# A nanobody interface on a Mov34/MPN/PAD-1 family protein

## The target surface

The target is a Mov34/MPN/PAD-1 family protein from Alicyclobacillus, and the binder is a nanobody. The covered surface has two unlike halves. One is a helical face with small, greasy residues flanked by charged and polar ones. The other is a strand and its neighboring loop, rich in exposed backbone. No binding experiment was performed: the structures and all effects on affinity described here are model predictions.

Target sequence: MPTWNLILSSEAPEWWGPPLAAEAAQWADTCWPDEALGWFCRTRAGQVVFRSIRVEATPYHFSIRPSDLVDWAYHLHDAGECVLASFHSHPMGGDSFSCADRRLALWAPWHVLFVSSPGGWVLRFARTTKT

Starting nanobody sequence: QVQLQESGGGLVQPGGSLRLSCSASGSISSNSVMGWYRQALGKQRELVANIGSDGKTSYIDSVKGRFTISRDNAKNMVYLQMNSLKPEDTAVYFCNAAIWDGGEFEIRRSYWGQGTQVTVSS

Residues are numbered sequentially along each chain shown, not by an antibody scheme. On the target's helical side lie Pro18, Pro19, Ala21, Ala22 and Ala25, with Glu23, Gln26 and Asp29 supplying charge and polarity. On the strand side, the loop Ser117 to Gly120 leads into Trp121, Val122 and Leu123, with Phe114 and Phe125 nearby. The starting nanobody had no reliably modelled pose, so its first contacts could not be described.

## The CDR1, CDR2 and CDR3 base

The first variant carried Val33Gln, a substitution in the binder's CDR1. It underperformed the starting design in silico, and the starting design remained the current lead. Glutamine replaces a compact hydrophobic side chain with a longer polar one. Neither version had a trustworthy pose, so the contacts could not explain the drop.

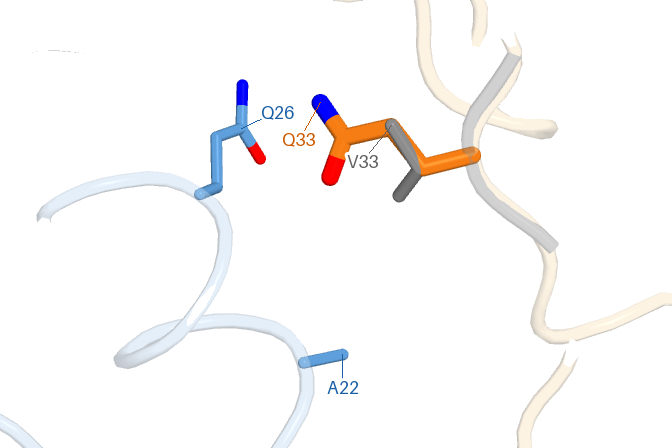
Close-up of Val33Gln near target residues Ala22 and Gln26, with the old side chain gray, the new one orange, the target's residues blue, and the old binder laid onto the new pose. Here and below, any dashes link polar atoms that lie close in one sampled model; the text goes by what most predictions agree on, which may be fewer bonds.

Ala98Leu, in the binder's CDR3, came next. Predicted affinity decreased relative to the current lead, and the substitution was not kept. Leucine is much bulkier than alanine, so crowding is a possible cause, but again no dependable pose existed before or after to test that idea.

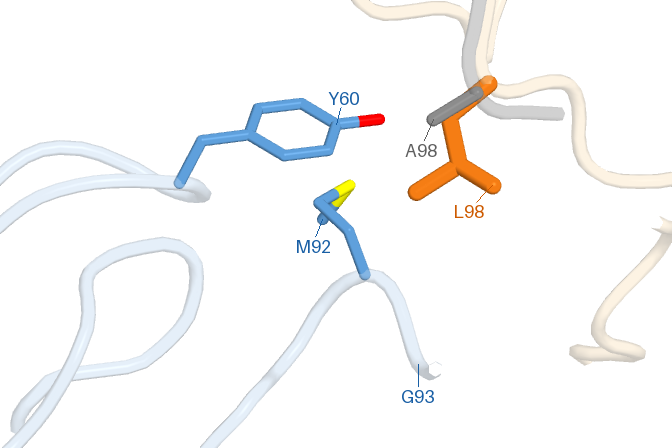
Close-up of Ala98Leu near target residues Tyr60, Met92 and Gly93, with the old binder laid onto the new pose.

In CDR2, Asn50Thr was also predicted to weaken binding, and asparagine was retained. Both side chains are polar, though threonine is smaller and branched. With no firm pose for either version, the cause stayed open.

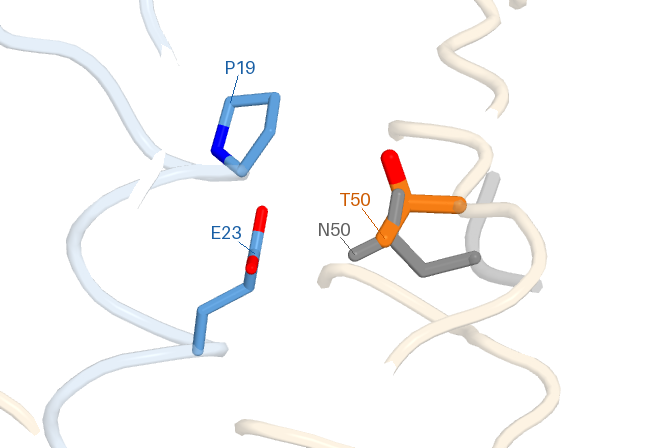
Close-up of Asn50Thr near target residues Pro19 and Glu23.

## The CDR3 tip and the target's glycine loop

Glu106Tyr changed a charged residue near the tip of the binder's CDR3 to an aromatic one. This variant outperformed the starting design in silico and became the current lead. A describable pose now appeared. In it, the Tyr106 side chain hydrogen-bonded to the target backbone at Pro118, Gly119 and Gly120, and packed against Gly120 and Trp121. Tyrosine probably suits this site because it joins a broad aromatic surface to a polar hydroxyl, whereas glutamate brings a negative charge and no ring.

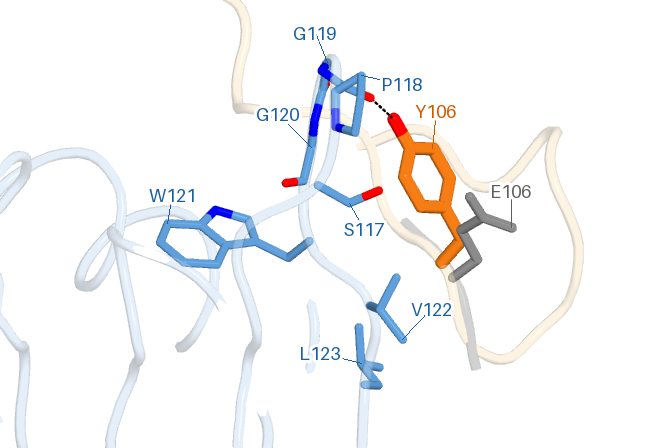
Close-up of Glu106Tyr near target residues Ser117, Pro118, Gly119, Gly120, Trp121, Val122 and Leu123.

The following variant carried Ser110Asn, at the far end of CDR3. It was inferior to the current lead by a wide margin in the computed ranking, and Ser110 stayed. In the lead, Ser110 hydrogen-bonded to the target's Asp29 through both its backbone and its side chain. With asparagine, no reliable pose was recovered. Asparagine can also form hydrogen bonds, so its larger size is the likelier problem.

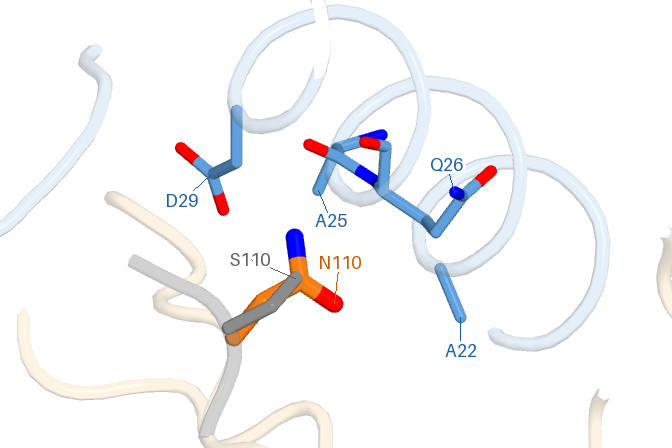
Close-up of Ser110Asn near target residues Ala22, Ala25, Gln26 and Asp29, with the variant laid onto the earlier design's pose.

Phe105Tyr and Tyr106Asp were then introduced together. Predicted binding was greatly reduced, and neither substitution was carried forward. In the lead, Phe105 made a backbone-to-backbone hydrogen bond with Leu123 and packed on Phe125, while Tyr106 held the glycine loop and Trp121. The double variant had no dependable pose. Loss of the aromatic ring at position 106 may have contributed, but the pair was not separated, so the blame cannot be divided.

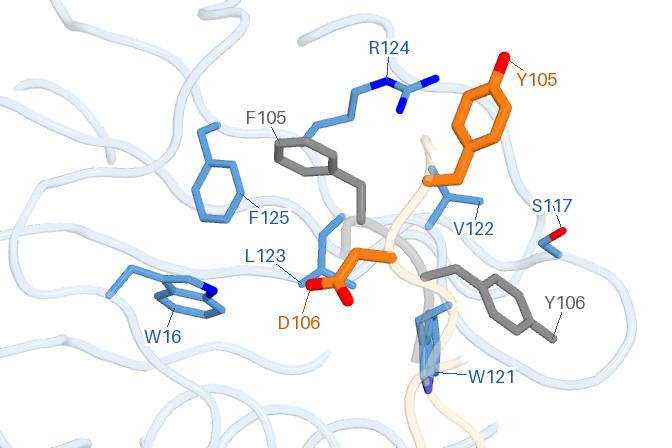
Close-up of Tyr106Asp and Phe105Tyr near target residues Trp16, Ser117, Trp121, Val122, Leu123, Arg124 and Phe125, with the variant laid onto the earlier design's pose.

Another pair, Ser58Asn in CDR2 and Phe105Leu in CDR3, gave a predicted improvement in binding. Both substitutions entered the current lead alongside Tyr106. Ser58 had made no consistent target contact, and Asn58 came only marginally close to Pro19. Leu105 kept the backbone pairing with Leu123 but gave up the packing on Phe125, and the neighboring Ile107 lost its contact with Ala21. On this evidence the contacts do not account for the gain, and neither substitution can be credited alone.

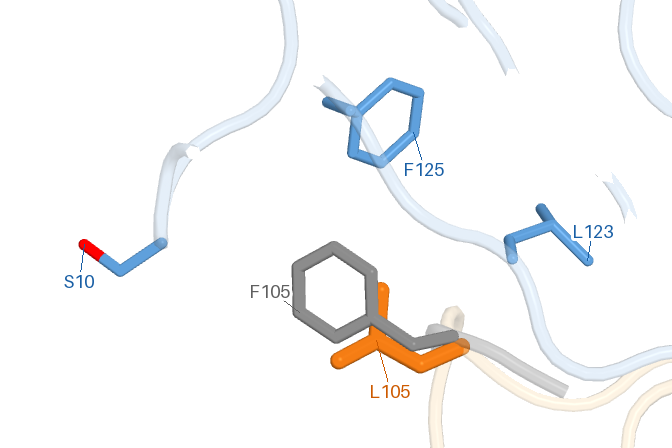
Close-up of Phe105Leu near target residues Ser10, Leu123 and Phe125.

## The CDR3 side facing the helix

Trp100Leu, in the part of CDR3 that faces the helix, was predicted to strengthen binding by a large margin. It was added to the current lead. Trp100 had packed on Pro18 and Ala21, and Leu100 kept only the contact with Pro18. Around it, Glu104 gained packing on Pro18 and Ile107 regained Ala21, although the Ser110 side chain lost its hydrogen bond to Asp29. One plausible reading is that leucine, smaller yet still hydrophobic, left room for its neighbors against a surface of small residues.

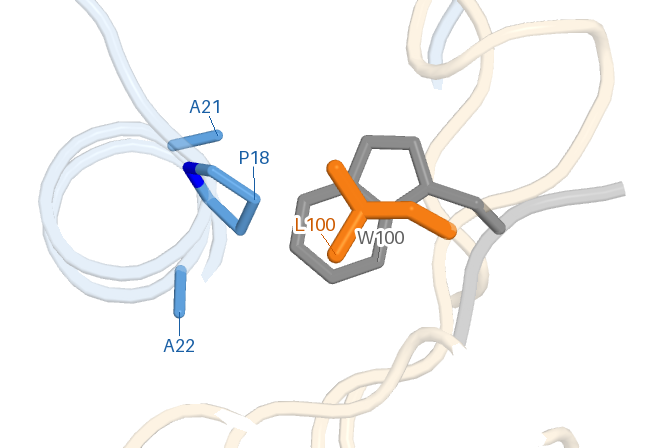
Close-up of Trp100Leu near target residues Pro18, Ala21 and Ala22.

Ala98 was revisited with Ala98Val, which underperformed the current lead in silico by a large margin. Alanine was kept. Both side chains packed on the target's Ala22, so the direct contact looked much alike. Elsewhere, Ile107 exchanged packing on Trp121 for packing on Phe114, and the Ser110 side chain regained a hydrogen bond to Asp29. The likeliest explanation is that valine is slightly too large here, consistent with the earlier result for leucine.

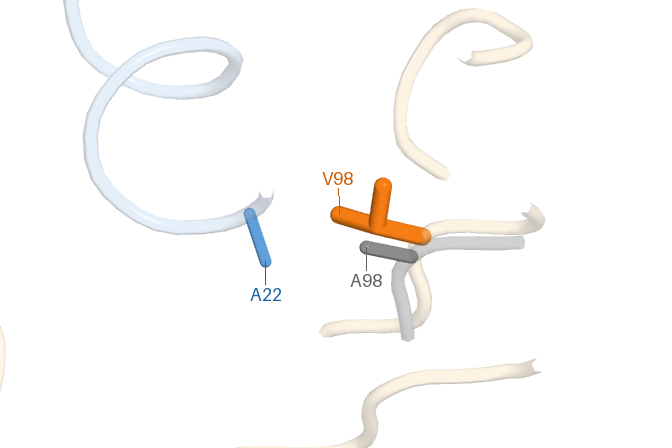
Close-up of Ala98Val near target residue Ala22.

## The CDR3 tip and the Asp29 corner

By this stage Tyr106 in the current lead hydrogen-bonded to the backbone of Pro118, Gly119 and Gly120, and packed on Gly120, Trp121 and Val122. A variant combining Tyr106Asn with Arg108Lys was far inferior in the computed ranking, and both original residues stayed. The model placed the binder differently, and neither Asn106 nor Lys108 held a consistent target contact. Arg108 had made only slight contact with Gly119 and Gly120 beforehand. Losing tyrosine's aromatic surface is therefore the more natural suspect, though the two changes were not isolated from each other.

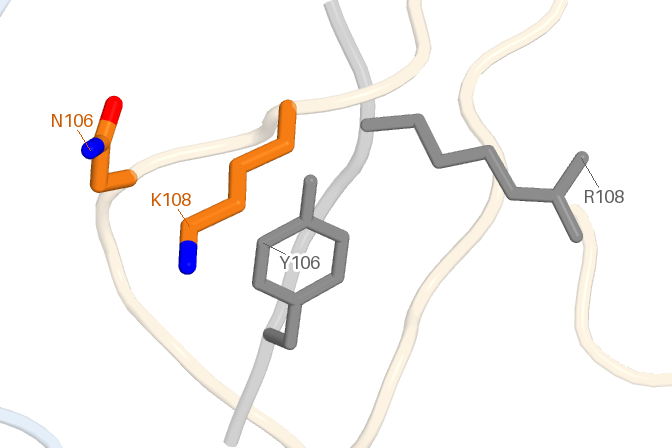
Close-up of Tyr106Asn and Arg108Lys with the old binder laid onto the new pose, where no target residue is close enough to be drawn.

Ser110Asn was tried again, now in the improved background. Predicted affinity fell sharply, as it had before, and serine remained. Ser110 was now hydrogen-bonding to Asp29 through its backbone only, and the asparagine version again lacked a trustworthy pose. A backbone contact can still depend on the side chain if a larger one disturbs the local fit, which may be the case here.

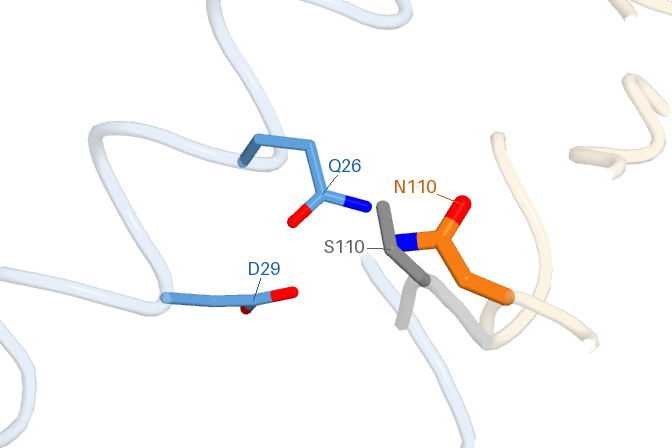
Close-up of Ser110Asn near target residues Gln26 and Asp29.

Next, Tyr106Ile was paired with Ser110Asn. The pair was predicted to weaken binding severely and was rejected. No dependable pose emerged, so the fate of the contacts with the glycine loop and Asp29 could not be traced. Ser110Asn was already strongly unfavorable alone, which leaves the share due to isoleucine unresolved in this variant.

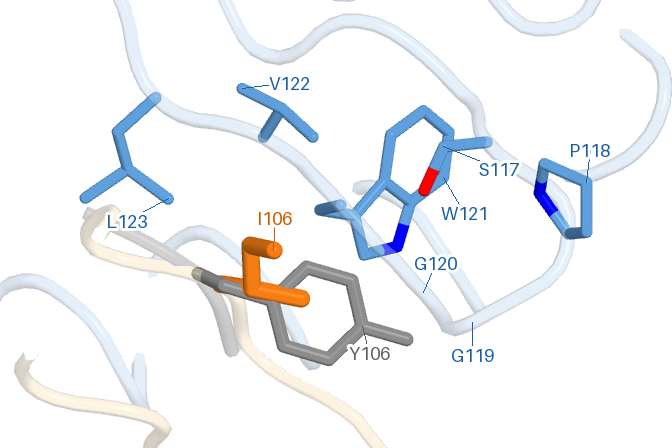
Close-up of Tyr106Ile near target residues Ser117, Pro118, Gly119, Gly120, Trp121, Val122 and Leu123.

Tyr106Ile alone also caused a large predicted loss, and Tyr106 was retained. Ile106 made only light contact with Gly119, Trp121, Val122 and Leu123, and the side-chain hydrogen bonds to the loop backbone were gone. Ile107 also moved its packing from Trp121 to Phe114. Isoleucine is hydrophobic but has neither a ring nor a polar group, which suggests that greasiness alone is not enough at this position.

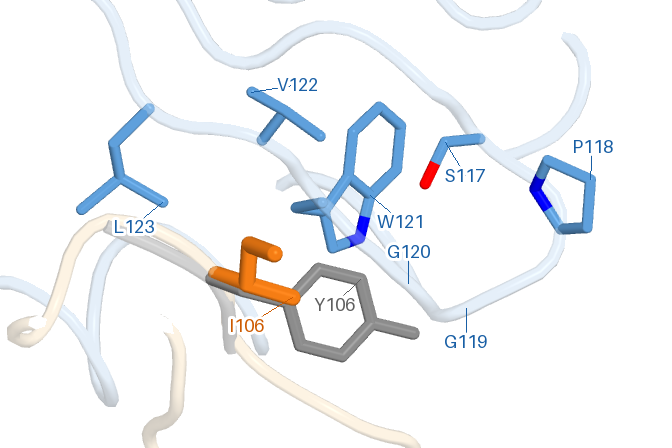
Close-up of Tyr106Ile near target residues Ser117, Pro118, Gly119, Gly120, Trp121, Val122 and Leu123.

With Glu104Gly, predicted binding was essentially unchanged, and the current lead kept its glutamate. Glu104 had packed on Pro18, whereas Gly104 only grazed Leu123. Asn58 gained a hydrogen bond to the target's Gln47, which may have offset the lost packing.

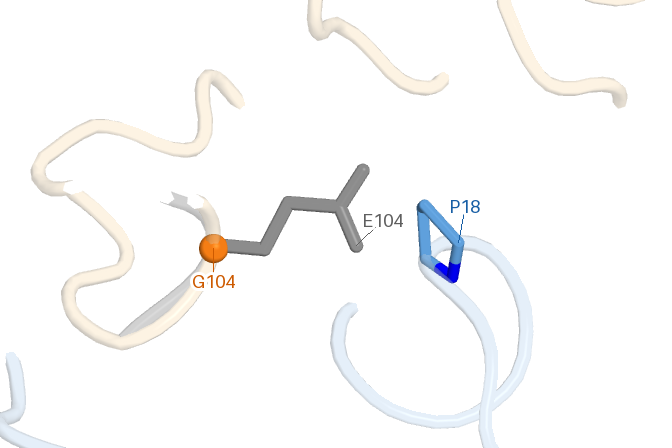
Close-up of Glu104Gly near target residue Pro18.

Tyr106Ile was then combined with Arg109Gly, and the result was much inferior in silico to the current lead, which was left as it was. In the lead, Arg109 formed a salt bridge with Asp29, packed on Asp29 and Gly119, and paired backbone to backbone with Gly119. Gly109 held no consistent contact. The binder shifted to a different pose in which Ile106 packed on the target's Leu106. Tyr106Ile was already costly alone, so this pair did not reveal how much Arg109 mattered.

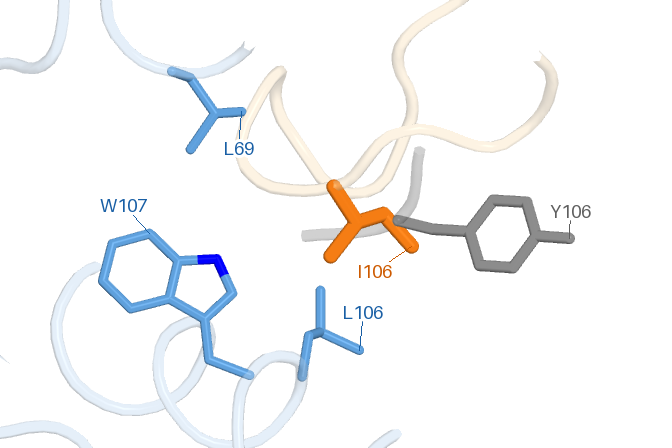
Close-up of Tyr106Ile near target residues Leu69, Leu106 and Trp107, with the old binder laid onto the new pose.

Glu104Leu was predicted to reduce binding, and Glu104 remained. Leu104 touched Pro18 and Leu123 only lightly. Since glycine had been tolerated here, loss of the negative charge is unlikely to be the whole story; the added hydrophobic bulk may simply fit poorly.

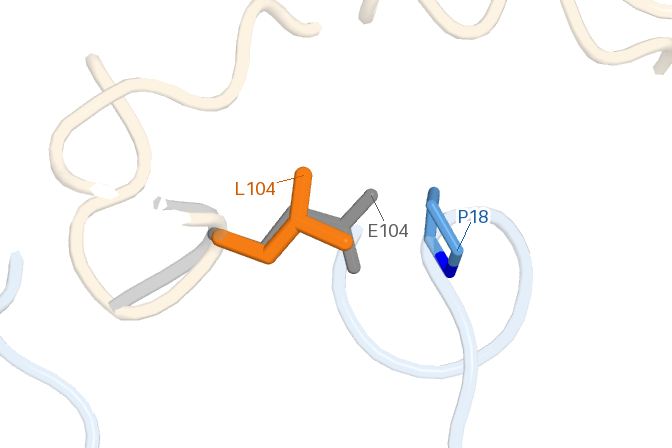
Close-up of Glu104Leu near target residue Pro18.

Arg109Gly was also examined alone. It underperformed the current lead by a large margin in silico, so arginine was kept. The salt bridge with Asp29 and the backbone pairing with Gly119 disappeared, leaving slight contact with Gly119. Nearby, Tyr106 lost its hydrogen bonds to Gly119 and Gly120, and Ile107 lost its packing on Trp121. Removing a positive charge that faced Asp29 is the simplest explanation.

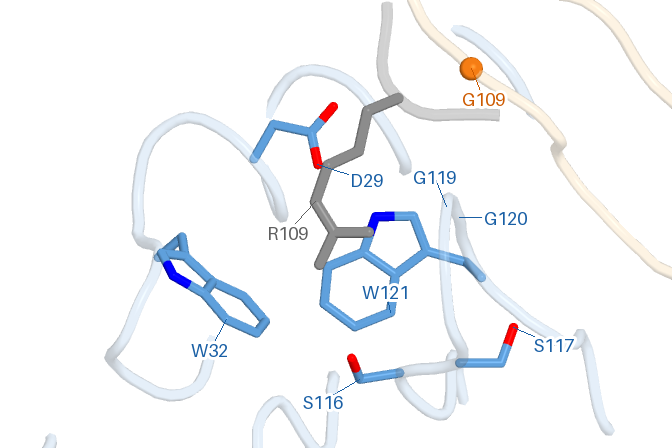
Close-up of Arg109Gly near target residues Asp29, Trp32, Ser116, Ser117, Gly119, Gly120 and Trp121.

## The assembled interface

The best design overall was the Trp100Leu variant, which carries Ser58Asn, Trp100Leu, Phe105Leu and Glu106Tyr. It was predicted to be far superior to the starting nanobody, and its modelled interface carries moderate confidence.

Final nanobody sequence: QVQLQESGGGLVQPGGSLRLSCSASGSISSNSVMGWYRQALGKQRELVANIGSDGKTNYIDSVKGRFTISRDNAKNMVYLQMNSLKPEDTAVYFCNAAILDGGELYIRRSYWGQGTQVTVSS

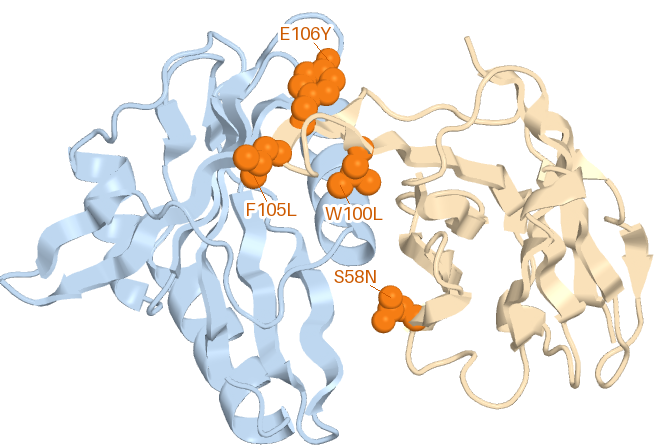
The whole final complex, with the target pale blue, the binder pale orange, and the side chains that differ from the start shown as orange spheres.

## What this target wants from a binder

The predictions favor a CDR3 that bridges the helix and the glycine loop. At position 106, tyrosine is the clearest requirement: isoleucine alone was much worse, and aspartate and asparagine failed in combinations. At 109, the predictions favor a positively charged arginine facing Asp29. At 110, they favor small serine over asparagine.

Against the small residues of the helix, modest hydrophobic side chains did best. Leucine was preferred to tryptophan at 100, and alanine to valine or leucine at 98. Val33, which packs on Pro18, Pro19 and Ala22 in the final model, was preferred to polar glutamine. Position 104 accepted glutamate or glycine but not leucine.

Some points remain open. Leu105 and Asn58 were favored only as a pair, and the preference for Asn50 over threonine has no contact to explain it. Ile107 sits centrally, packing on Ala21, Ala22, Ala25, Trp121 and Leu123, but was never varied. For similar designs, the predictions advise against bulk beside Ala22, loss of the ring at 106, and loss of the positive charge opposite Asp29.